# Binder design notes: a minibinder against a phage integrase SAM-like domain

The target is a phage integrase SAM-like domain-containing protein from Sphingobacteriaceae.

Target sequence: MLGNREETKILNKYIDQFQAKVYEAQDILIRESLEVTADAIRNQVLGKKEAVKTIIEIFTEHNNKVEALVGKEFAAGTLERYKTSLKHTQDFIEWKYKVKDLDIKKIDNHFISEYEFYLRTVRNCANNSAVKYIKNFGKIVRICLANSWITANWNCNSLLEVFYCQIIVF

Starting binder, 72 residues: MDEEFEEKVNKVFLSLIELFMSGSGIKKTFRRILKRLSRSLGDISEEEIREIILYIIKELGFQFDEEEEKRR

Computed backbone of the complex, before any changes:
């Protein structure tokens, strides 16, 4: 192989392209304020992102697990409540953020306060119904915290934000 | 593919990336890369490293082509 000039030229061309992709990945990671490691660069070069955990994805997976356990650990009515809560959460994300799903790292007290506002105004839910849907969403937040997908270092600077943190997280 | 081969592929892939990160701005030839990796990855033969680099280049070639198609 070292004696084949045409193969060497082709390989050097591909090495140049590989190197260019590594530098592009490095620049992307720096711009996004992400840690620059060889693993992160490999994933970026391969077009694989670190698995971004999103709200609807996690909520859907939770409901799939509940469905698998209907008749064992869960009643069918429990599954229906989680399906309804998923729909409300999905509709809120589309209403507020104009996207179909949202990164779980966007979950903060402002998100929860806006979700309650949405339930009371756009959905015109009664107080008890709005509280119930917030509690159901709180289960998803607890799953994220239990798996360390969200940091425990939320900064709750308002009384309203502290109140929602205490109800949902604690 | 067996798990031993995939582990070797991962080792070589990460070593290549580290090599490129440490020598920023300087293009490297295949021969120099192969010699450098053979010294640092003593548990993988030079012939195996060569075959693994070719395998990685094929994987990257398909990914580069897909990105260009998406832009078009």
């Amino acid at each position: 192989m070292l004696g084949n000039r045409e193969e060497t030229k082709i390989l050097n061309k591909y090495i140049d392209q590989f190197q260019a992709k590594v530098y592009e990945a490095q620049d992307i990671l720096i711009r996004e304020s992400l840690e620059v490691t060889a693993d992160a660069i490999r994933n970026q070069v391969l077009g694989k992102k670190e698995a971004v955990k999103t709200i609807i994805e996690i909520f859907t997976e939770h409901n799939n697990k509940v469905e698998a356990l209907v008749g064992k650990e869960f009643a069918a009515g429990t599954l229906e409540r989680y399906k309804t809560s998923l729909k409300h959460t999905q509709d809120f994300i589309e209403w507020k953020y104009k996207v179909k799903d949202l990164d779980i790292k966007k979950i903060d007290n402002h998100f929860i306060s806006e979700y309650e506002f949405y339930l009371r105004t756009v959905r015109n839910c009664a107080n008890n119904s709005a509280v119930k849907y917030i509690k159901n969403f709180g289960k998803i937040v607890r799953i994220c915290l239990a798996n360390s997908w969200i940091t425990a270092n939320w900064n709750c600077n308002s009384l309203l934000e502290v109140f929602y943190c205490q109800i949902i997280v604690f | 593919m067996d798990e031993e081969f995939e582990e070797k592929v991962n080792k070589v892939f990460l070593s290549l990336i580290e090599l490129f990160m440490s020598g920023s701005g300087i293009k490297k030839t295949f021969r120099r890369i192969l010699k450098r990796l053979s010294r640092s990855l003593g548990d993988i033969s030079e012939e195996e490293i060569r075959e693994i680099i070719l395998y990685i280049i094929k994987e990257l070639g398909f990914q580069f082509d897909e990105e260009e198609e998406k832009r078009r």

Every structure, contact and effect on binding described here is a model's reasonable guess, not a laboratory measurement.

## Helix 1 beside A38, D39 and R42

Round 1 tried L14R + I57V on the starting design, the first of the current leads. Binder L14, on helix 1, packed against the target's A38, D39 and R42. Binder I57, on helix 3, packed against the target's Y14. The pair was predicted to impair binding, so the lead stayed as it was. R14 kept only A38, while V57 still reached Y14. A likely reason is charge: an arginine at position 14 brings a second positive group close to the target's R42.

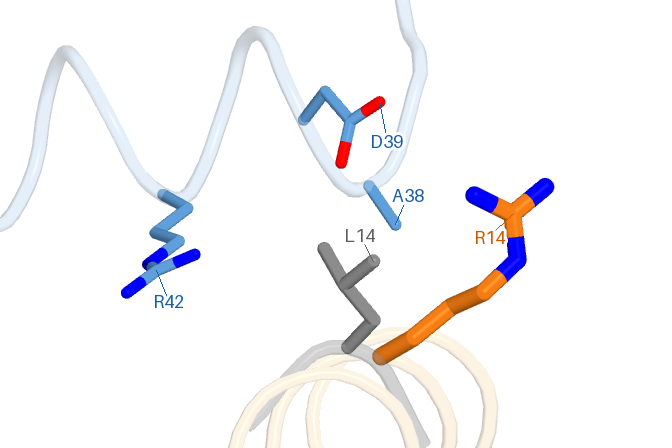
L14R on the binder, with the old side chain in gray, the new one in orange and the target's A38, D39 and R42 in blue. Dashes in these pictures mark polar contacts in a single prediction; the discussion ignores those that don't recur across predictions.

Round 2 returned to the same helix with L14G + I17L. Binder I17 packed against the target's V22, A38, I41 and R42, next to the patch covered by L14. Predicted affinity fell, and the lead did not change. The model gave no reliable placement for this variant, so its contacts can't be read. Glycine has no side chain to cover the patch, which may matter more than the mild swap of isoleucine for leucine, but the two were not tested apart.

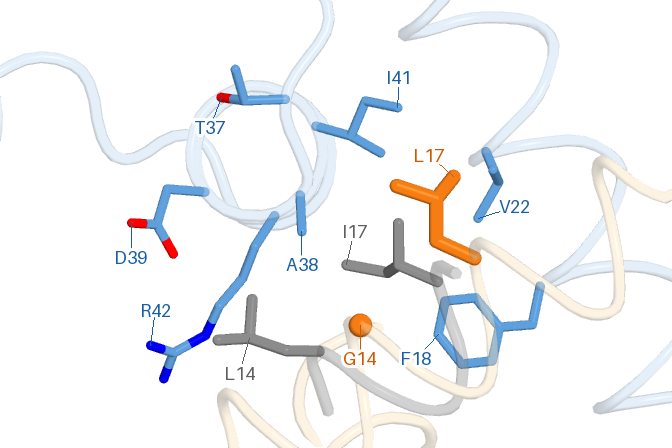
I17L and L14G on the binder, near the target's F18, V22, T37, A38, D39, I41 and R42.

Round 3 combined I17D + G25A + K28M + L60W. Besides I17, the edits covered G25, a loop residue without steady contacts; K28, a loop residue that only grazed the target's I15, D16 and Q19; and L60, on helix 3, which packed against the target's F18 and V45. The set was predicted to be strongly deleterious, and the lead was kept. Again the binder could not be placed with confidence. The aspartate is a plausible contributor, since it would put a charge where isoleucine had met V22, A38 and I41, but no single edit can be blamed.

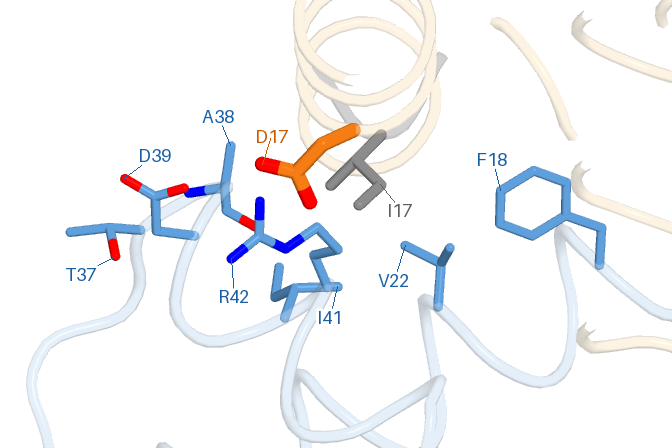
I17D, with the variant laid onto the earlier design's pose, near the target's F18, V22, T37, A38, D39, I41 and R42.

## Aromatic and greasy contacts on helices 1 and 2

Round 4 made four side chains smaller or more polar: F13L + F20L + F30N + I33T. On helix 1, binder F13 packed against the target's F18, R42 and L46, and F20 against I15, F18, Q19 and V22, with its backbone hydrogen-bonded to Y23. On helix 2, F30 packed against L11 and I15, with a backbone hydrogen bond to N12, and I33 packed against I15. Together the edits were predicted to diminish binding, and the lead held. L13 lost L46, L20 lost I15, N30 kept L11 but lost I15, and T33 had no steady contact left. Less greasy surface facing the target is the simplest reading, though the four shares are unknown.

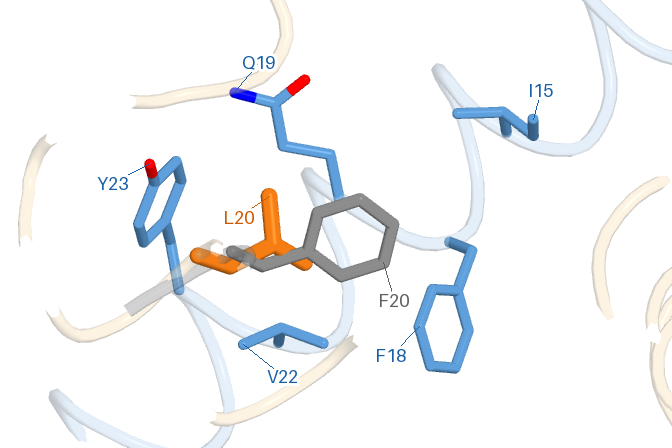
F20L on the binder, with the target's I15, F18, Q19, V22 and Y23.

Round 5 tried G25F + K28N + R50V + I57H. G25 and R50 had no steady contact, K28 only grazed the target, and I57 lay on Y14. The set was predicted to be about neutral, and the lead was not replaced. H57 stayed on Y14 and added a hydrogen bond to the target's Q17, and V50 reached L2, while F25 and N28 made only glancing contacts. Elsewhere, L14 lost D39 and I56 lost F18, so gains and losses may have roughly cancelled.

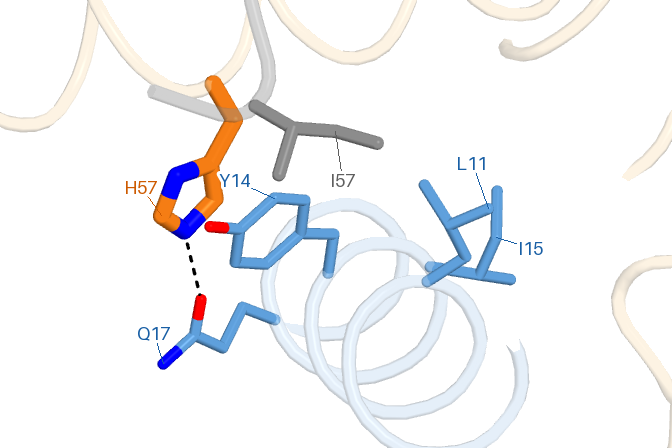
I57H on the binder, with the target's L11, Y14, I15 and Q17.

Round 6 changed L16K + F20Y + M21I + F30Y. Binder L16 packed against the target's F18 and M21 against I41; F20 and F30 held the contacts given in round 4. Predicted affinity fell sharply, leaving the lead in place. No trustworthy pose came out, so the contacts offer no explanation. Lysine in place of a leucine that faced an aromatic ring is one plausible problem, and the two tyrosines add polar groups at greasy positions.

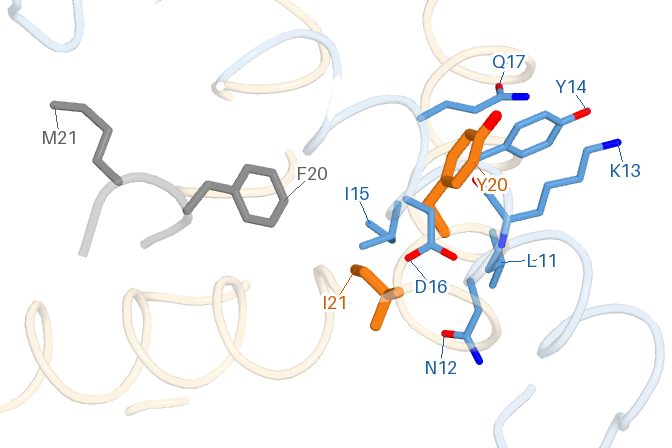
F20Y and M21I, with the variant laid onto the earlier design's pose, near the target's L11, N12, K13, Y14, I15, D16 and Q17.

Round 7 was a lighter test, I33L + R50E. I33 packed against the target's I15, and R50 touched nothing steadily. The model expected almost no change in binding, and the lead remained. L33 still packed against I15, and E50 was as free of contacts as R50 had been. Leucine and isoleucine are similar in size and greasiness, which fits the result.

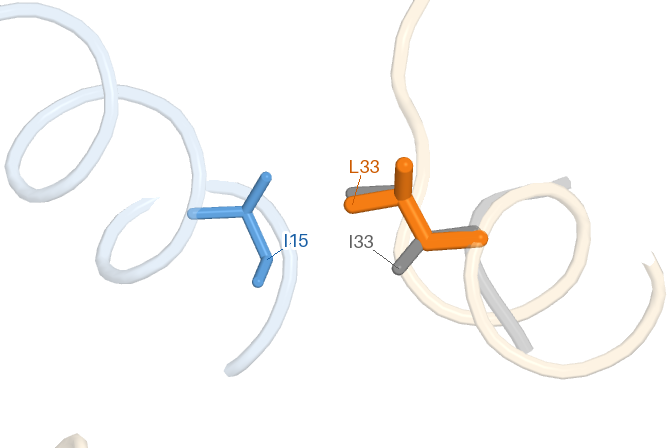
I33L on the binder, with the target's I15.

## Helix 3 along L11, Y14 and F18

Round 8 introduced K28F + K58Y. K28 grazed the target's I15, D16 and Q19 from the loop, and K58, on helix 3, had no steady contact. This pair was predicted to improve binding and became the current lead. Y58 now packed against the target's L11 and Y14, whereas F28 still made only slight contact. I57 also reached L11, F64 reached F18, and D65 formed a salt bridge with K13, although F30 lost its contacts with I15 and N12. An aromatic ring at 58 offers broad surface to L11 and Y14, a likely source of the gain, but the edits were not separated.

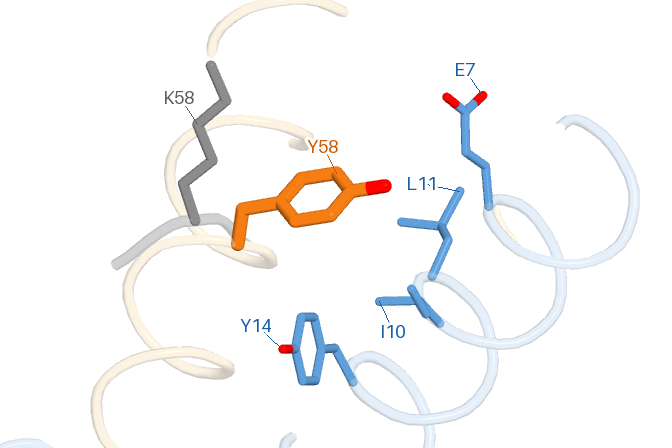
K58Y, with the old binder laid onto the new pose, near the target's E7, I10, L11 and Y14.

Round 9 built on that lead with N10V + L54R + L60M + D65N. N10 hydrogen-bonded to the target's R42, L54 packed against L11, L60 packed against F18 and V45, and D65 paired with K13 and hydrogen-bonded to Y14. The combination was predicted to boost binding, and all four edits were carried forward. V10 packed against R42, R54 formed a salt bridge with E7, M60 packed against F18 and L46, and N65 exchanged its old partners for a hydrogen bond to Q17. The new pairing of opposite charges at R54 and E7 is an attractive explanation, but it shares the result with three other edits.

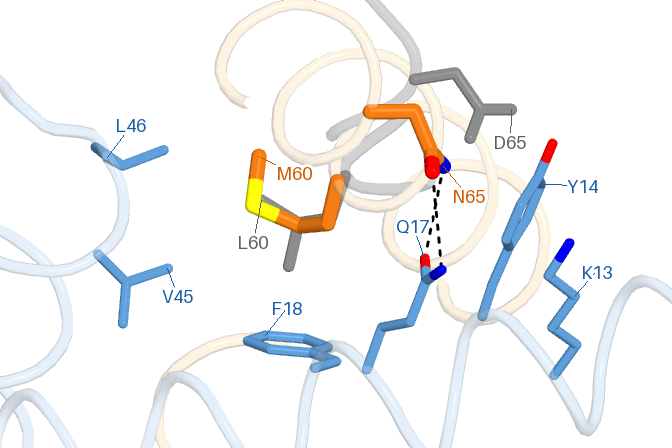
L60M and D65N on the binder, with the target's K13, Y14, Q17, F18, V45 and L46.

Round 10 added D2S + I57L + G61A + R72Q. D2 and R72, near the chain ends, had no steady contact. By now I57 packed against the target's L11, Y14, I15 and F18, and G61 grazed Y14 and Q17. Predicted affinity rose, and this version took over as the current lead. L57 kept all four partners, and A61 packed against Y14, while N65 lost its bond to Q17. The small methyl group of alanine may have helped by filling space beside Y14; S2 and Q72 still touched nothing.

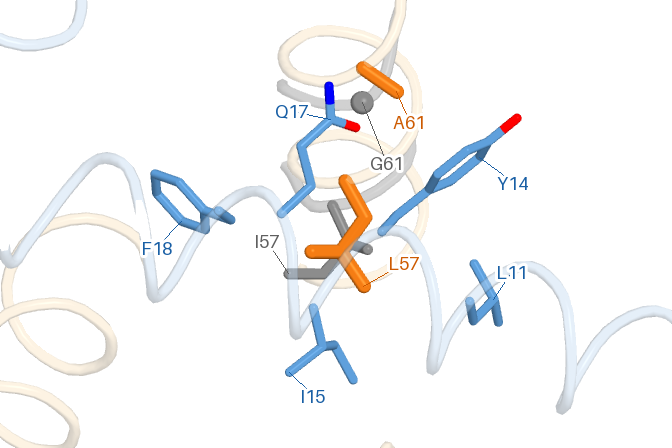
I57L and G61A on the binder, with the target's L11, Y14, I15, Q17 and F18.

## Across all three helices

Round 11 tested E18L + F20Y + T29Q + M60R. E18 packed against the target's A38, F20 kept its contacts around F18 and Y23, T29 grazed N12 and I15, and M60 packed against F18 and L46. The set was predicted to be severely deleterious, so the lead was retained. L18 stayed on A38, but Y20 lost I15, and R60 lost F18 and barely reached L46. Placing a charged side chain where methionine had met greasy residues is a reasonable suspect, not an isolated cause.

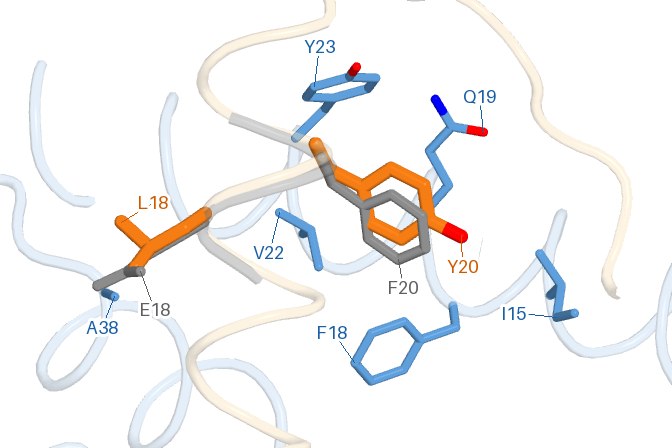
F20Y and E18L on the binder, with the target's I15, F18, Q19, V22, Y23 and A38.

Round 12 put in F13L + I33H + L57M + Y58W. F13 packed against the target's F18, R42 and L46, I33 against I15, and L57 against L11, Y14, I15 and F18. Y58 packed against L11 and Y14 and also hydrogen-bonded to E7. Binding was predicted to weaken greatly, and the lead stood. L13 lost L46, H33 lost I15, M57 lost L11, and W58 kept only Y14. Each edit gave up some contact, which may be why the combined loss was large.

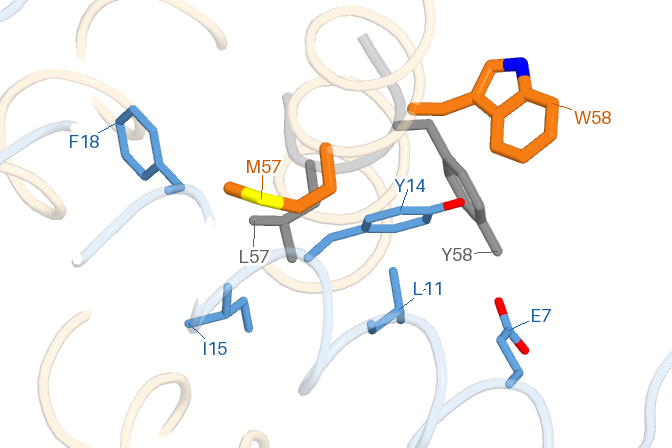
L57M and Y58W on the binder, with the target's E7, L11, Y14, I15 and F18.

Round 13 tried L16F + G23D + L57F + Y58H. L16 packed against the target's F18, loop residue G23 made a backbone hydrogen bond to Y23, and L57 and Y58 were as in round 12. This, too, was predicted to impair binding badly, with no change of lead. F16 still met F18, and F57 lost only L11, but D23 and H58 were left without steady contacts. Histidine has a smaller ring than tyrosine and lacks its hydroxyl, so the loss at 58 probably contributed.

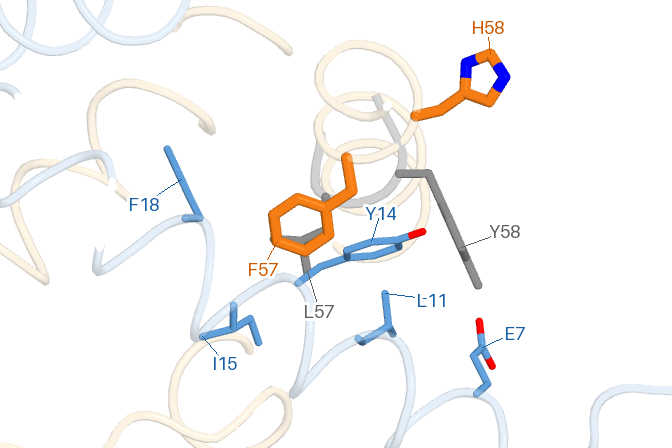
L57F and Y58H on the binder, with the target's E7, L11, Y14, I15 and F18.

## Position 14 and the turn near Y23

Round 14 paired E7R + L14N. Binder E7 touched nothing steadily, and L14 still packed against the target's A38, D39 and R42. The edits were predicted to be neutral overall, and the lead was left unchanged. N14 packed against A38 and hydrogen-bonded to both D39 and R42, while R7 remained without contacts. Asparagine is polar but uncharged, so its hydrogen bonds may have made up for the lost greasy surface.

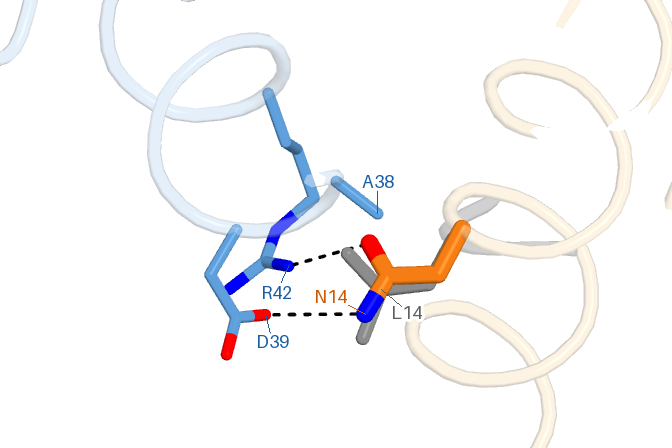
L14N on the binder, with the target's A38, D39 and R42.

Round 15 combined L14H + F20I + G23Y + G25L. L14, F20 and G23 had the contacts already described, and G25 only grazed the target's Y23. Predicted affinity fell, and the lead survived. H14 kept its three partners and added a hydrogen bond to D39, so the visible losses lay elsewhere: I20 gave up I15, and the backbone hydrogen bonds from positions 20 and 23 to Y23 both disappeared. Replacing an aromatic ring with a smaller side chain at 20 may have contributed.

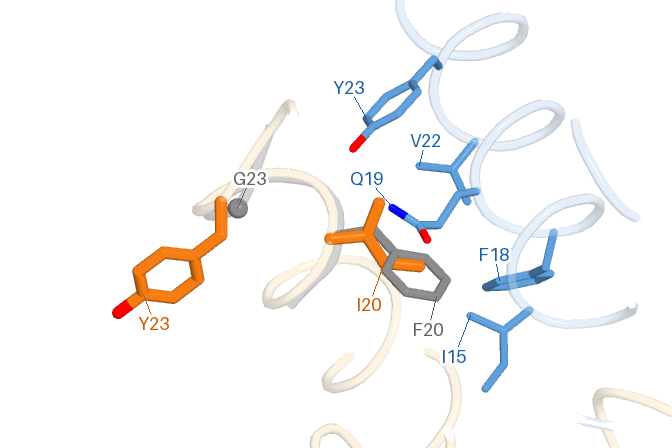
F20I and G23Y on the binder, with the target's I15, F18, Q19, V22 and Y23.

Round 16 tried F20Y + K27L + F28I + I56T. F20 was as before, K27 formed a salt bridge with the target's D16, F28 grazed I15, D16 and Q19, and I56, on helix 3, packed against F18. The set was predicted to diminish binding drastically, and the lead was kept. Y20 lost I15 but held its backbone bond to Y23, while L27, I28 and T56 had no steady contacts. Leucine cannot pair with D16 as lysine did, a clear loss of charge matching, though only one of several.

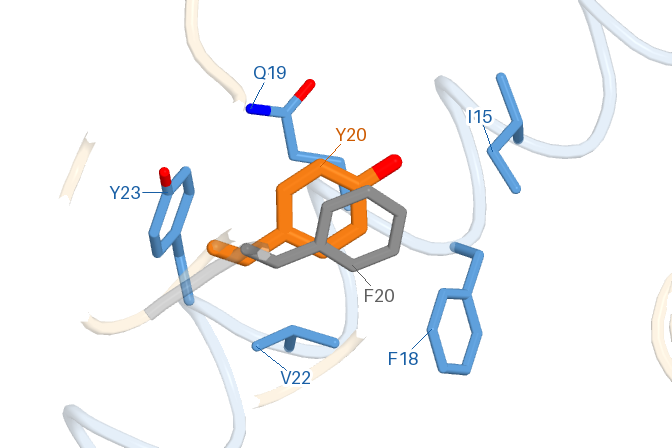
F20Y on the binder, with the target's I15, F18, Q19, V22 and Y23.

## The design at the end

The version from round 10 finished as the best. It carries D2S + N10V + K28F + L54R + I57L + K58Y + L60M + G61A + D65N + R72Q, and its predicted binding is far stronger than that of the starting design.

Final binder: MSEEFEEKVVKVFLSLIELFMSGSGIKFTFRRILKRLSRSLGDISEEEIREIIRYILYEMAFQFNEEEEKRQ

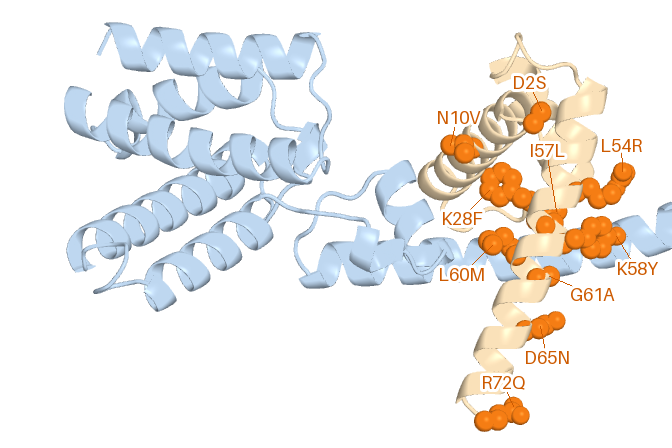
The whole final complex, with the target in pale blue, the binder in pale orange and the side chains that differ from the start as orange spheres.

## What this target wants from a binder

The predictions favor a greasy core centered on the target's F18. On helix 1, that means keeping F13, L16, I17 and F20. Every replacement tried at these positions belonged to a losing set, including F20Y, F20L and F20I, though never alone. On helix 2, F30 and a greasy residue at 33 suit L11 and I15: leucine at 33 was tolerated, while threonine and histidine lost the contact.

Helix 3 seems to want leucine at 57, tyrosine at 58, methionine at 60 and alanine at 61, facing L11, Y14, F18 and L46. I56 also belongs against F18. Tryptophan and histidine at 58 both lost contacts that tyrosine made.

Around this core, charges and polar groups should match their partners: R54 with the target's E7, and K27 with D16. Position 14 appears to accept leucine or asparagine, but arginine beside R42 looks unwise. Glycine at 23 goes with a backbone bond to Y23 that aspartate and tyrosine lost.

The main things to avoid are charged side chains in the greasy core and smaller or more polar substitutes for its aromatic rings. Because nearly every round mixed several edits, these remain preferences of the predictions, best tested one change at a time.